The target was the plasmid stabilization system protein ParE from Bacteroidota.

Target sequence: MEVKVLWSDTALGQLEDIYSYYKEKASPTVARKIVKKLIEVSLILESNPMVGVLEPLLKGRVYGKEYRFLVEKNYKIIYCFNANIVEVMAVFDARQNPEKLKALTD

Starting minibinder sequence: DEDDEEDEKLVDEAEKLVKKFYEKENGPELANIWVYLFSPRAYEELKEFFSKKVGPKRQPRLINKFFNKGKRKLLEELDEDQ

Backbone model:
């Protein structure tokens, strides 16, 4: 059974925010490259969904679910894996206050 | 061969459906990217679309064709940036 990688509405909105920020600060070309790289990194999860590091700040938030993360430059990609589905839950700048992550997954 | 041609037409229809779902929120460039990213909501709509067209037994084949095509397109766009 193939693993499917889906993106939550929250994660898609964060990706859109990243695109808008870099489109304004640099160019649409730069913004597109950053967004595509984040997506490309997430596709690694199709073949290795358990590769991400367990996220300790989210441990115990949802029974039966473990949140993991990947890092790309300054960005943290938070996901969970269940029943052959990877769902990207959040994408955010790793320099942000980590406690804000809990509000994004509520 | 006939099944492959029909499957490709249905995949093309589904791509247009998903693309229209995202276009109102994003510019054309993001709409092209969103077609290859699936929220859980878009994934459920895609499954329903194929189930109505070919039935629930054959729908998984079309889902897999759609995902495989989308992955190829996304990787092509990333390679063009080199």
């Amino acid at each position: 059974m193939e693993v499917k990688v889906l993106w939550s509405d929250t994660a898609l909105g964060q990706l859109e925010d990243i695109y808008s920020y870099y489109k304004e600060k640099a160019s649409p070309t730069v913004a597109r490259k950053i967004v595509k790289k984040l997506i490309e990194v997430s596709l690694i999860l199709e073949s290795n969904p358990m590769v991400g590091v367990l996220e300790p700040l989210l441990k115990g938030r949802v029974y039966g679910k473990e949140y993991r993360f990947l890092v790309e430059k300054n960005y943290k990609i938070i996901y969970c894996f269940n029943a052959n589905i990877v769902e990207v839950m959040a994408v955010f700048d790793a320099r942000q206050n980590p406690e804000k992550l809990k509000a994004l997954t509520d | 061969d006939e099944d492959d041609e029909e499957d490709e037409k249905l995949v093309d229809e589904a791509e247009k459906l998903v693309k229209k779902f995202y276009e109102k929120e994003n510019g054309p460039e993001l709409a092209n990217i969103w077609v290859y990213l699936f929220s859980p909501r878009a994934y459920e709509e895609l499954k329903e679309f194929f189930s109505k067209k070919v039935g629930p037994k054959r729908q998984p084949r079309l889902i897999n064709k759609f995902f495989n095509k989308g992955k190829r397109k996304l990787l092509e766009e990333l390679d063009e940036d080199q």

Every structure and binding outcome here came from prediction rather than measurement.

## Round 1: position 39

If the binder carried Ser39→Phe, binding was predicted to go down. The serine, in a loop, had lain lightly against the target's Trp7, Asp9 and Leu12. With phenylalanine the binder could not be placed reliably, which suggested too little room for a ring. The starting sequence remained the working design.

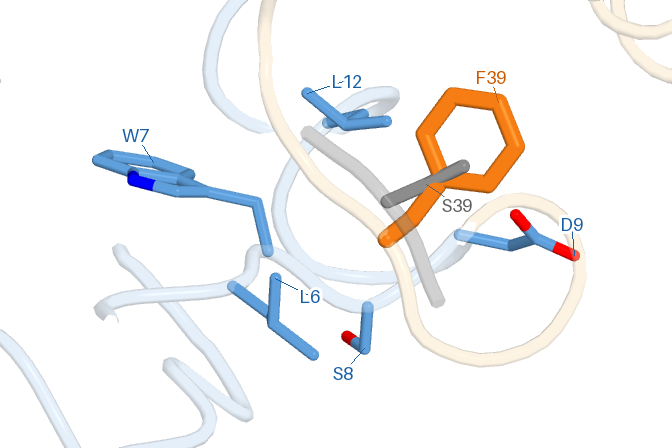
Ser39→Phe near target Trp7, Asp9 and Leu12, with the old side chain gray, the new one orange and target residues blue. Only one of the repeated predictions is pictured each time, with dashes for its possible hydrogen bonds; the text counts only contacts that most of the models share.

## Round 2: position 29

By the model's reckoning, Glu29→Phe bound about as well as the working design, and it was not kept. The glutamate, in helix 2, had made a hydrogen bond to target Tyr19 and a salt bridge to target Arg32. Phenylalanine rested against both residues, so packing may have compensated for the lost polar bonds.

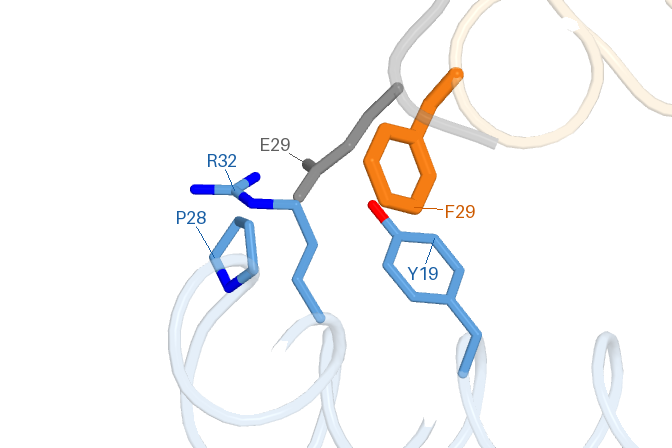
Glu29→Phe beside target Tyr19, Pro28 and Arg32.

## Round 3: positions 26, 37 and 75

Asn26→Phe, Leu37→Ala and Leu75→Met together gave a binder predicted to be tighter, and all three entered the working design. In its loop, Ala37 kept leucine's contacts with target Trp7 and Ile39 but gave up target Leu12. Phe26 and Met75 only grazed the target's Glu16 and Glu40, respectively.

The binder's Leu30, Ile33 and Tyr36 gained packing, while its Pro40, Phe67 and Asp81 lost contacts. A smaller residue at 37 may have let helix 2 settle differently, but no single mutation could be credited.

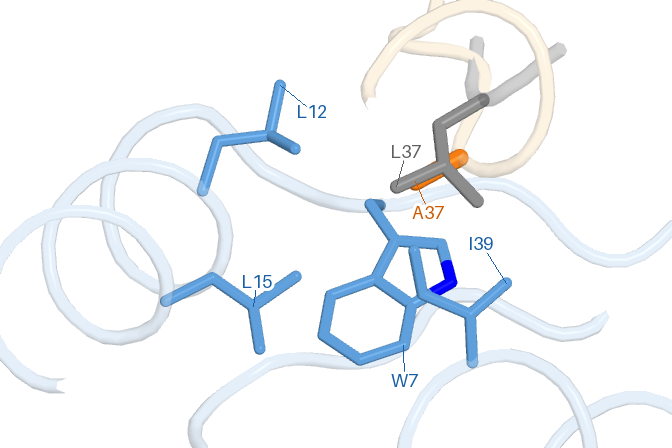
Leu37→Ala among target Trp7, Leu12, Leu15 and Ile39.

## Round 4: position 38

There was reason to expect that Phe38→Tyr made binding neither stronger nor weaker, and it was left out. Both loop residues formed a backbone hydrogen bond with the backbone of target Trp7, an interaction to which a ring hydroxyl presumably added little.

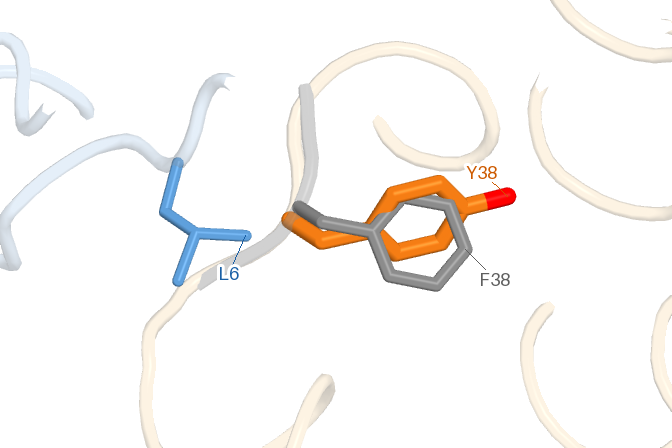
Phe38→Tyr beside target Leu6.

## Round 5: position 74

The Leu74→Asn variant showed greatly reduced predicted binding and was discarded. From helix 4, leucine had nestled against the target's Lys36, Ile39 and Glu40, which asparagine only skimmed. Lysine and glutamate have hydrocarbon stems beneath their charges, and with isoleucine these probably formed a surface ill suited to a polar amide.

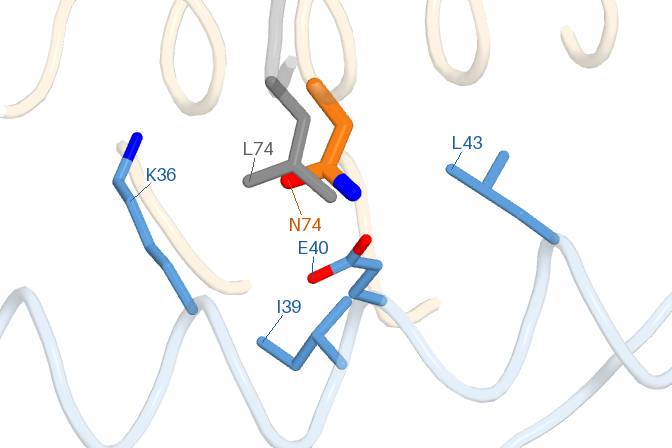
Leu74→Asn facing target Lys36, Ile39, Glu40 and Leu43.

## Round 6: position 39

With Ser39→Met applied, binding was predicted to fall steeply, so serine stayed. Methionine pressed against target Leu12, where serine had made only glancing contact, and binder Tyr36 parted from target Ile39. As with phenylalanine, the added bulk may have crowded a closely fitting loop.

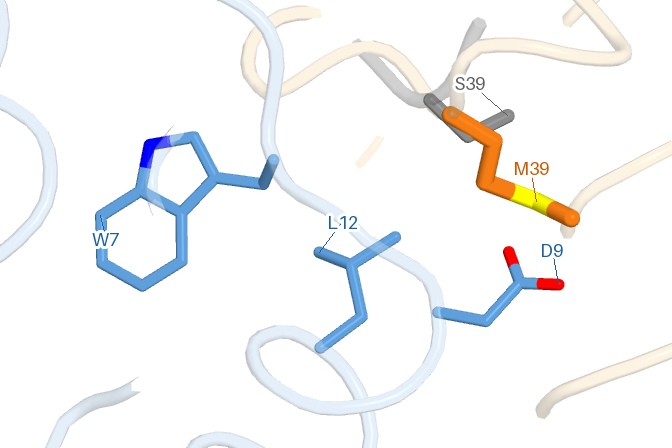
Ser39→Met near target Trp7, Asp9 and Leu12.

## Round 7: position 43

The model judged Tyr43→Ile a weaker binder than the working design, and it was dropped. The tyrosine, in helix 3, had covered Lys4 and Leu6 on a target strand, whereas isoleucine scarcely reached that leucine. The shorter, branched side chain apparently could not replace the span of the ring.

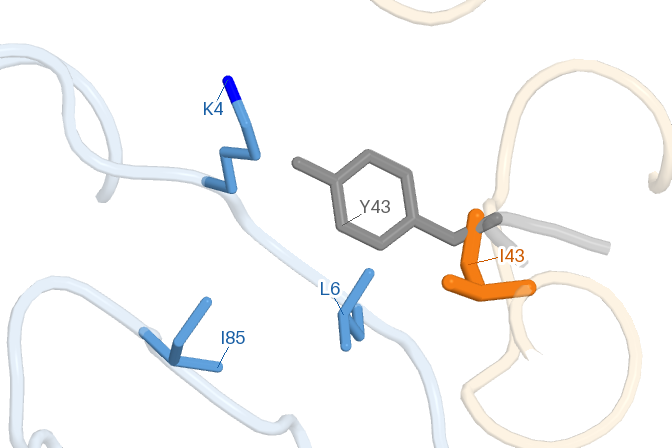
Tyr43→Ile opposite target Lys4, Leu6 and Ile85.

## Round 8: position 29

Glu29→Ile gave a binder expected to be looser and was set aside. Isoleucine still lay against target Tyr19, but lost the hydrogen bond to it and the salt bridge that glutamate now made with target Lys23. Binder Ile33 also lost its packing against target Arg32 and Lys36. Since phenylalanine had been tolerated in the starting sequence, a broad ring perhaps offset the missing polar bonds better than isoleucine could.

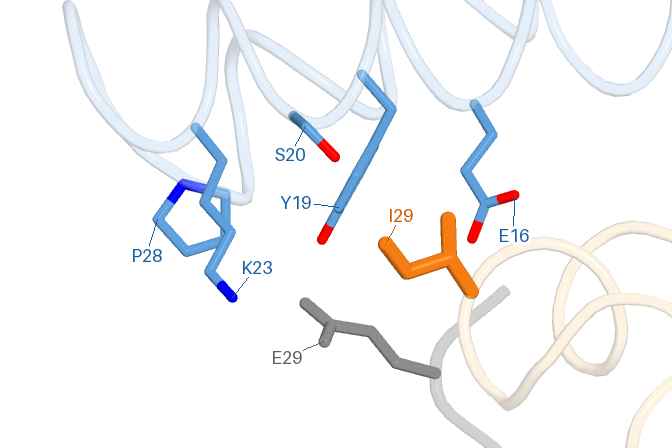
Glu29→Ile near target Glu16, Tyr19 and Lys23.

## Round 9: position 82

Gln82→Asp was expected to weaken binding and was not adopted. The terminal glutamine had brushed target Lys33, while aspartate found no lasting partner despite its complementary charge. Binder Leu74 also lost contact with target Lys36 and Glu40, although the local contacts did not explain why.

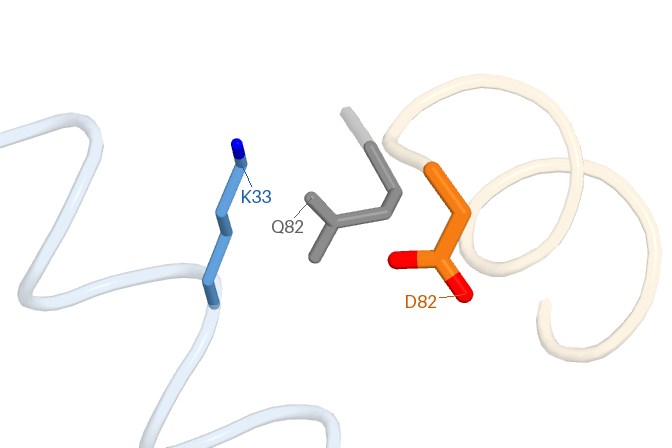
Gln82→Asp near target Lys33.

## Round 10: positions 29, 37 and 78

The variant combining Glu29→Pro, Ala37→Glu and Leu78→Phe showed far poorer computed binding and was rejected. No dependable arrangement of the complex emerged. Proline could have disturbed helix 2, glutamate could have put a charge against the target's nonpolar Trp7 and Ile39, and phenylalanine could have spoiled the fit at target Lys36, Lys37 and Glu40. These possibilities could not be separated.

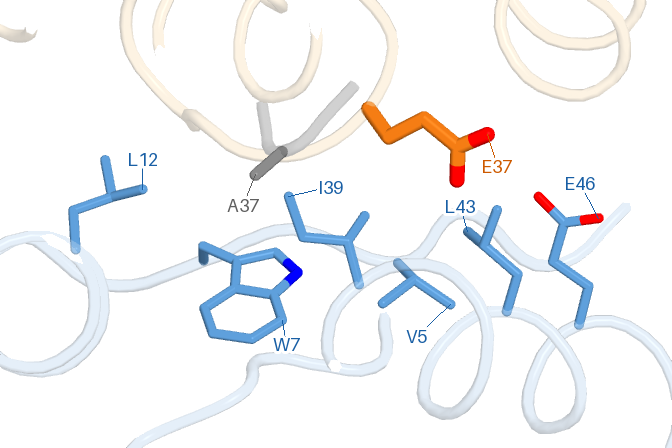
Ala37→Glu, laid onto the earlier design's pose, near target Trp7, Leu12 and Ile39.

## Round 11: position 60

If Pro60→Glu was introduced, predicted binding went up, and the mutation joined the working design. Proline, in helix 4, had made no persistent contact, and glutamate only just reached target Met1. So light a touch explained little, though glutamate may have suited the helix better.

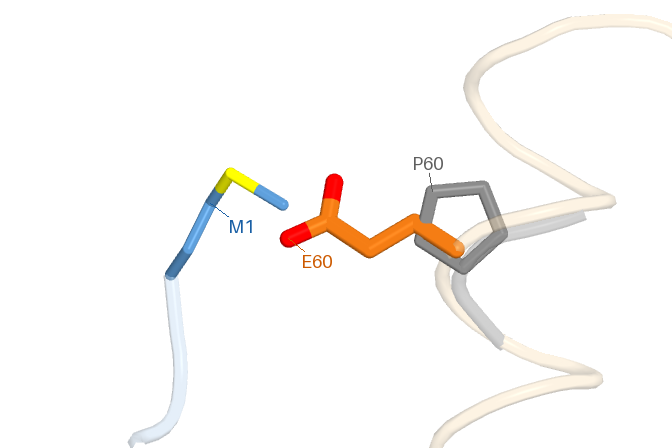
Pro60→Glu near target Met1.

## Round 12: positions 38, 39 and 77

By the model's estimate, Phe38→Tyr, Ser39→Asp and Glu77→Val together made a far weaker binder, with no trustworthy placement, and none was kept. The tyrosine alone had earlier been neutral, which cast suspicion on the others. Asp39 would have brought a like charge near target Asp9, and Val77 could not retain glutamate's salt bridge to target Lys36.

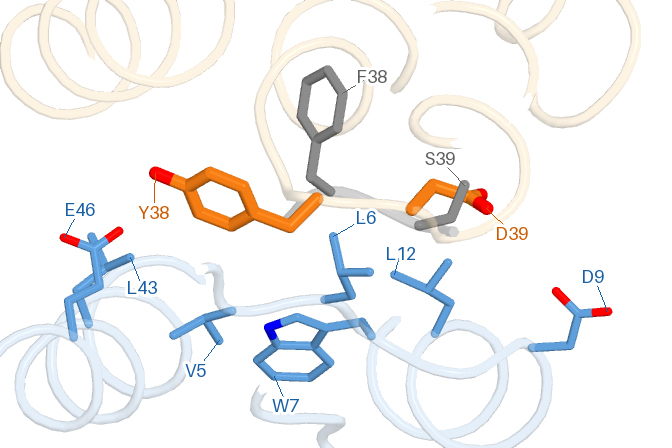
Phe38→Tyr and Ser39→Asp near target Leu6, Trp7, Asp9 and Leu12.

## Round 13: positions 26, 63 and 67

Phe26→Asp, Ile63→Met and Phe67→Ile produced a much looser modelled complex and were discarded. Binder residues 26 and 63 lost their faint contacts with target Glu16 and Lys4, respectively, although Ile67 still met that lysine. The binder shifted, gaining contacts along helix 4 and losing others at its Ile33 and Trp34. The aromatic rings may have helped to seat it, but neither was tested alone.

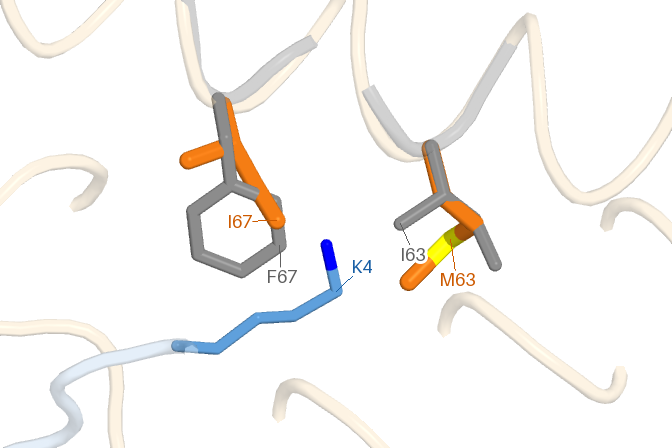
Phe67→Ile and Ile63→Met near target Lys4, with the old binder laid onto the new pose.

## Round 14: positions 30, 37 and 60

There were grounds to expect that Leu30→Ala, Ala37→Pro and Glu60→Arg made binding much weaker, and the working design stood. The variant's position on the target was too uncertain to assign contacts or a cause. Alanine would have trimmed the side chain lying against target Glu16 and Tyr19, proline constrained the loop beside target Trp7, and arginine reversed the charge near target Met1.

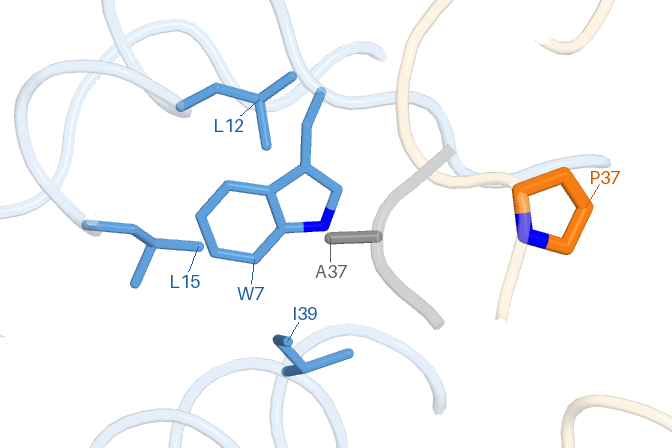
Ala37→Pro, laid onto the earlier design's pose, among target Trp7, Leu12, Leu15 and Ile39.

## Round 15: position 38

The Phe38→Pro variant showed improved predicted binding and became the working design. The backbone hydrogen bond to target Trp7 survived, as proline lacks an amide hydrogen but can still accept a bond through its carbonyl. Binder Tyr22 and Phe26 gained packing against target Leu12 and Glu16, respectively, while binder Glu29 left target Lys23 for target Arg32. Proline may have held the loop in a shape suited to binding, with no need for an aromatic ring.

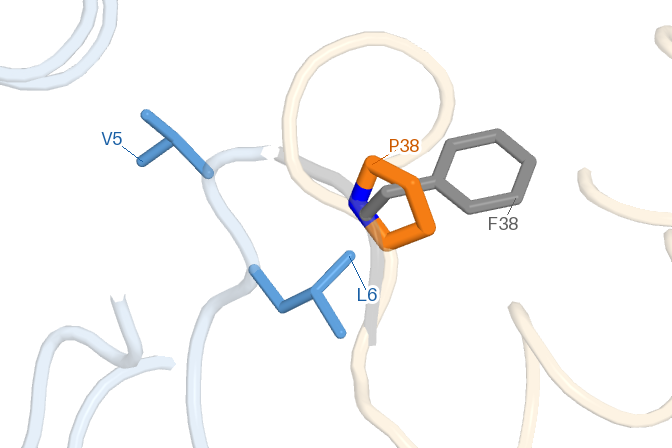
Phe38→Pro beside target Val5 and Leu6.

## Round 16: position 78

With Leu78→Tyr in place, binding was predicted to decline, so leucine was retained. It had fitted against Lys36, Lys37 and Glu40 of a target helix, whereas tyrosine made no stable contact. The longer, rigid side chain probably matched that surface poorly.

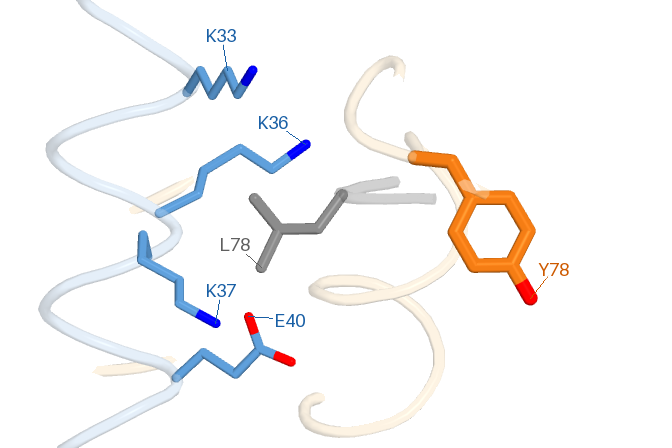
Leu78→Tyr opposite target Lys33, Lys36, Lys37 and Glu40.

## Round 17: positions 34, 41 and 81

The model rated the combination of Trp34→Ile, Arg41→Glu and Asp81→Glu weaker than the working design, and it was not carried forward. Tryptophan had spread across the target's Leu12, Leu15, Glu16, Val35 and Ile39, of which isoleucine kept only Leu12. Glu41 replaced a salt bridge to target Asp9 with a like charge, while Glu81 preserved the bridge to target Lys36. Lost packing and repulsion were both plausible causes.

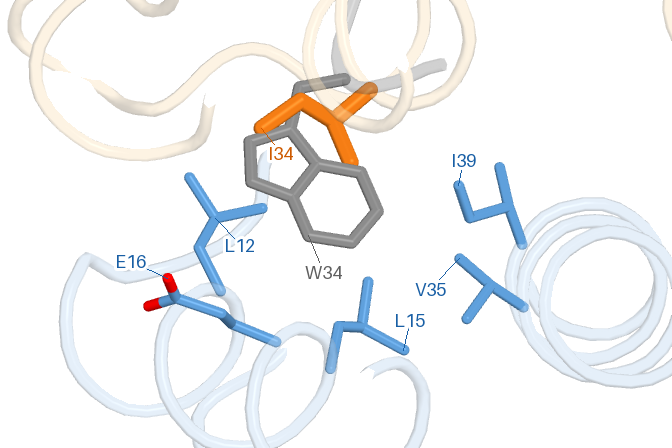
Trp34→Ile among target Leu12, Leu15, Glu16, Val35 and Ile39.

## Round 18: position 30

Leu30→Phe yielded a binder predicted to be far looser and was rejected. Like leucine, phenylalanine lay against target Glu16 and Tyr19. However, binder Glu29 lost its packing and salt bridge with target Arg32, and binder Ile33 left target Val35, suggesting that the larger ring displaced its neighbours.

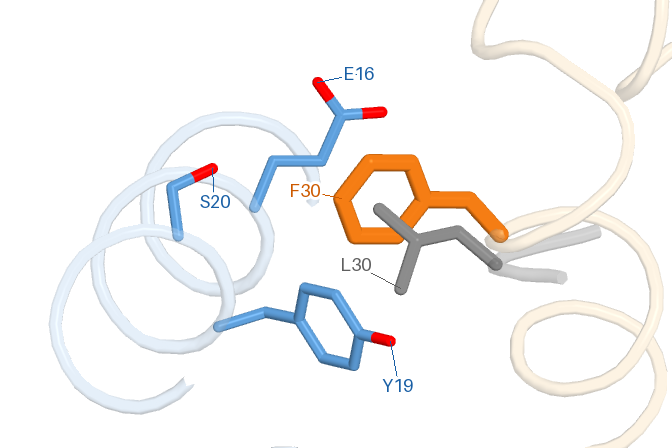
Leu30→Phe beside target Glu16, Tyr19 and Ser20.

## The resulting design

The best design of the series was that of round 15, predicted to bind far better than the start. It carried Asn26→Phe, Leu37→Ala, Phe38→Pro, Pro60→Glu and Leu75→Met.

Final sequence: DEDDEEDEKLVDEAEKLVKKFYEKEFGPELANIWVYAPSPRAYEELKEFFSKKVGPKRQERLINKFFNKGKRKLMEELDEDQ

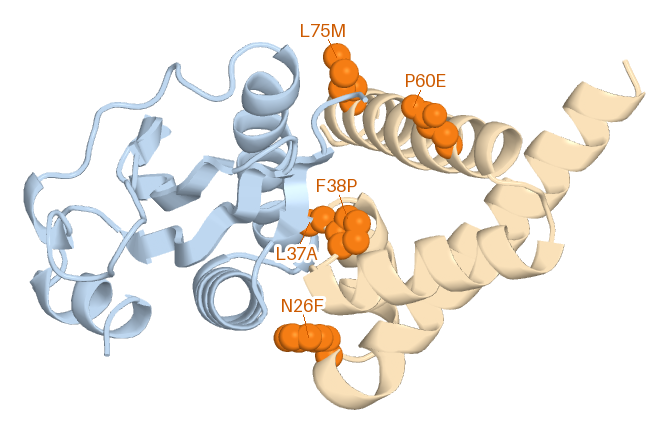
The whole final complex, with the target pale blue, the binder pale orange and side chains that differ from the start as orange spheres.

Against the target's helices, the predictions favored closely fitted nonpolar side chains: leucine at binder positions 30, 74 and 78, with Ile33 and the broad ring of Trp34. Beside target Trp7 they favored a compact binder loop of Ala37, Pro38 and Ser39 that kept its backbone hydrogen bond. The binder's aromatic Tyr43 and Phe67 covered the target strand around Leu6. Its Glu29, Arg41 and Lys71 met the opposite charges of target Arg32, Asp9 and Glu46, respectively, and its Glu77 and Asp81 paired with target Lys36. Glutamate was preferred to proline at binder position 60.

The predictions disfavored bulk at binder position 39, aromatic rings at 30 and 78, a polar amide at 74, isoleucine at 29 or 43, and aspartate at 82. On the less direct evidence of combined mutations, they also argued against acidic side chains at 37, 39 and 41, near the target's Trp7 and Asp9.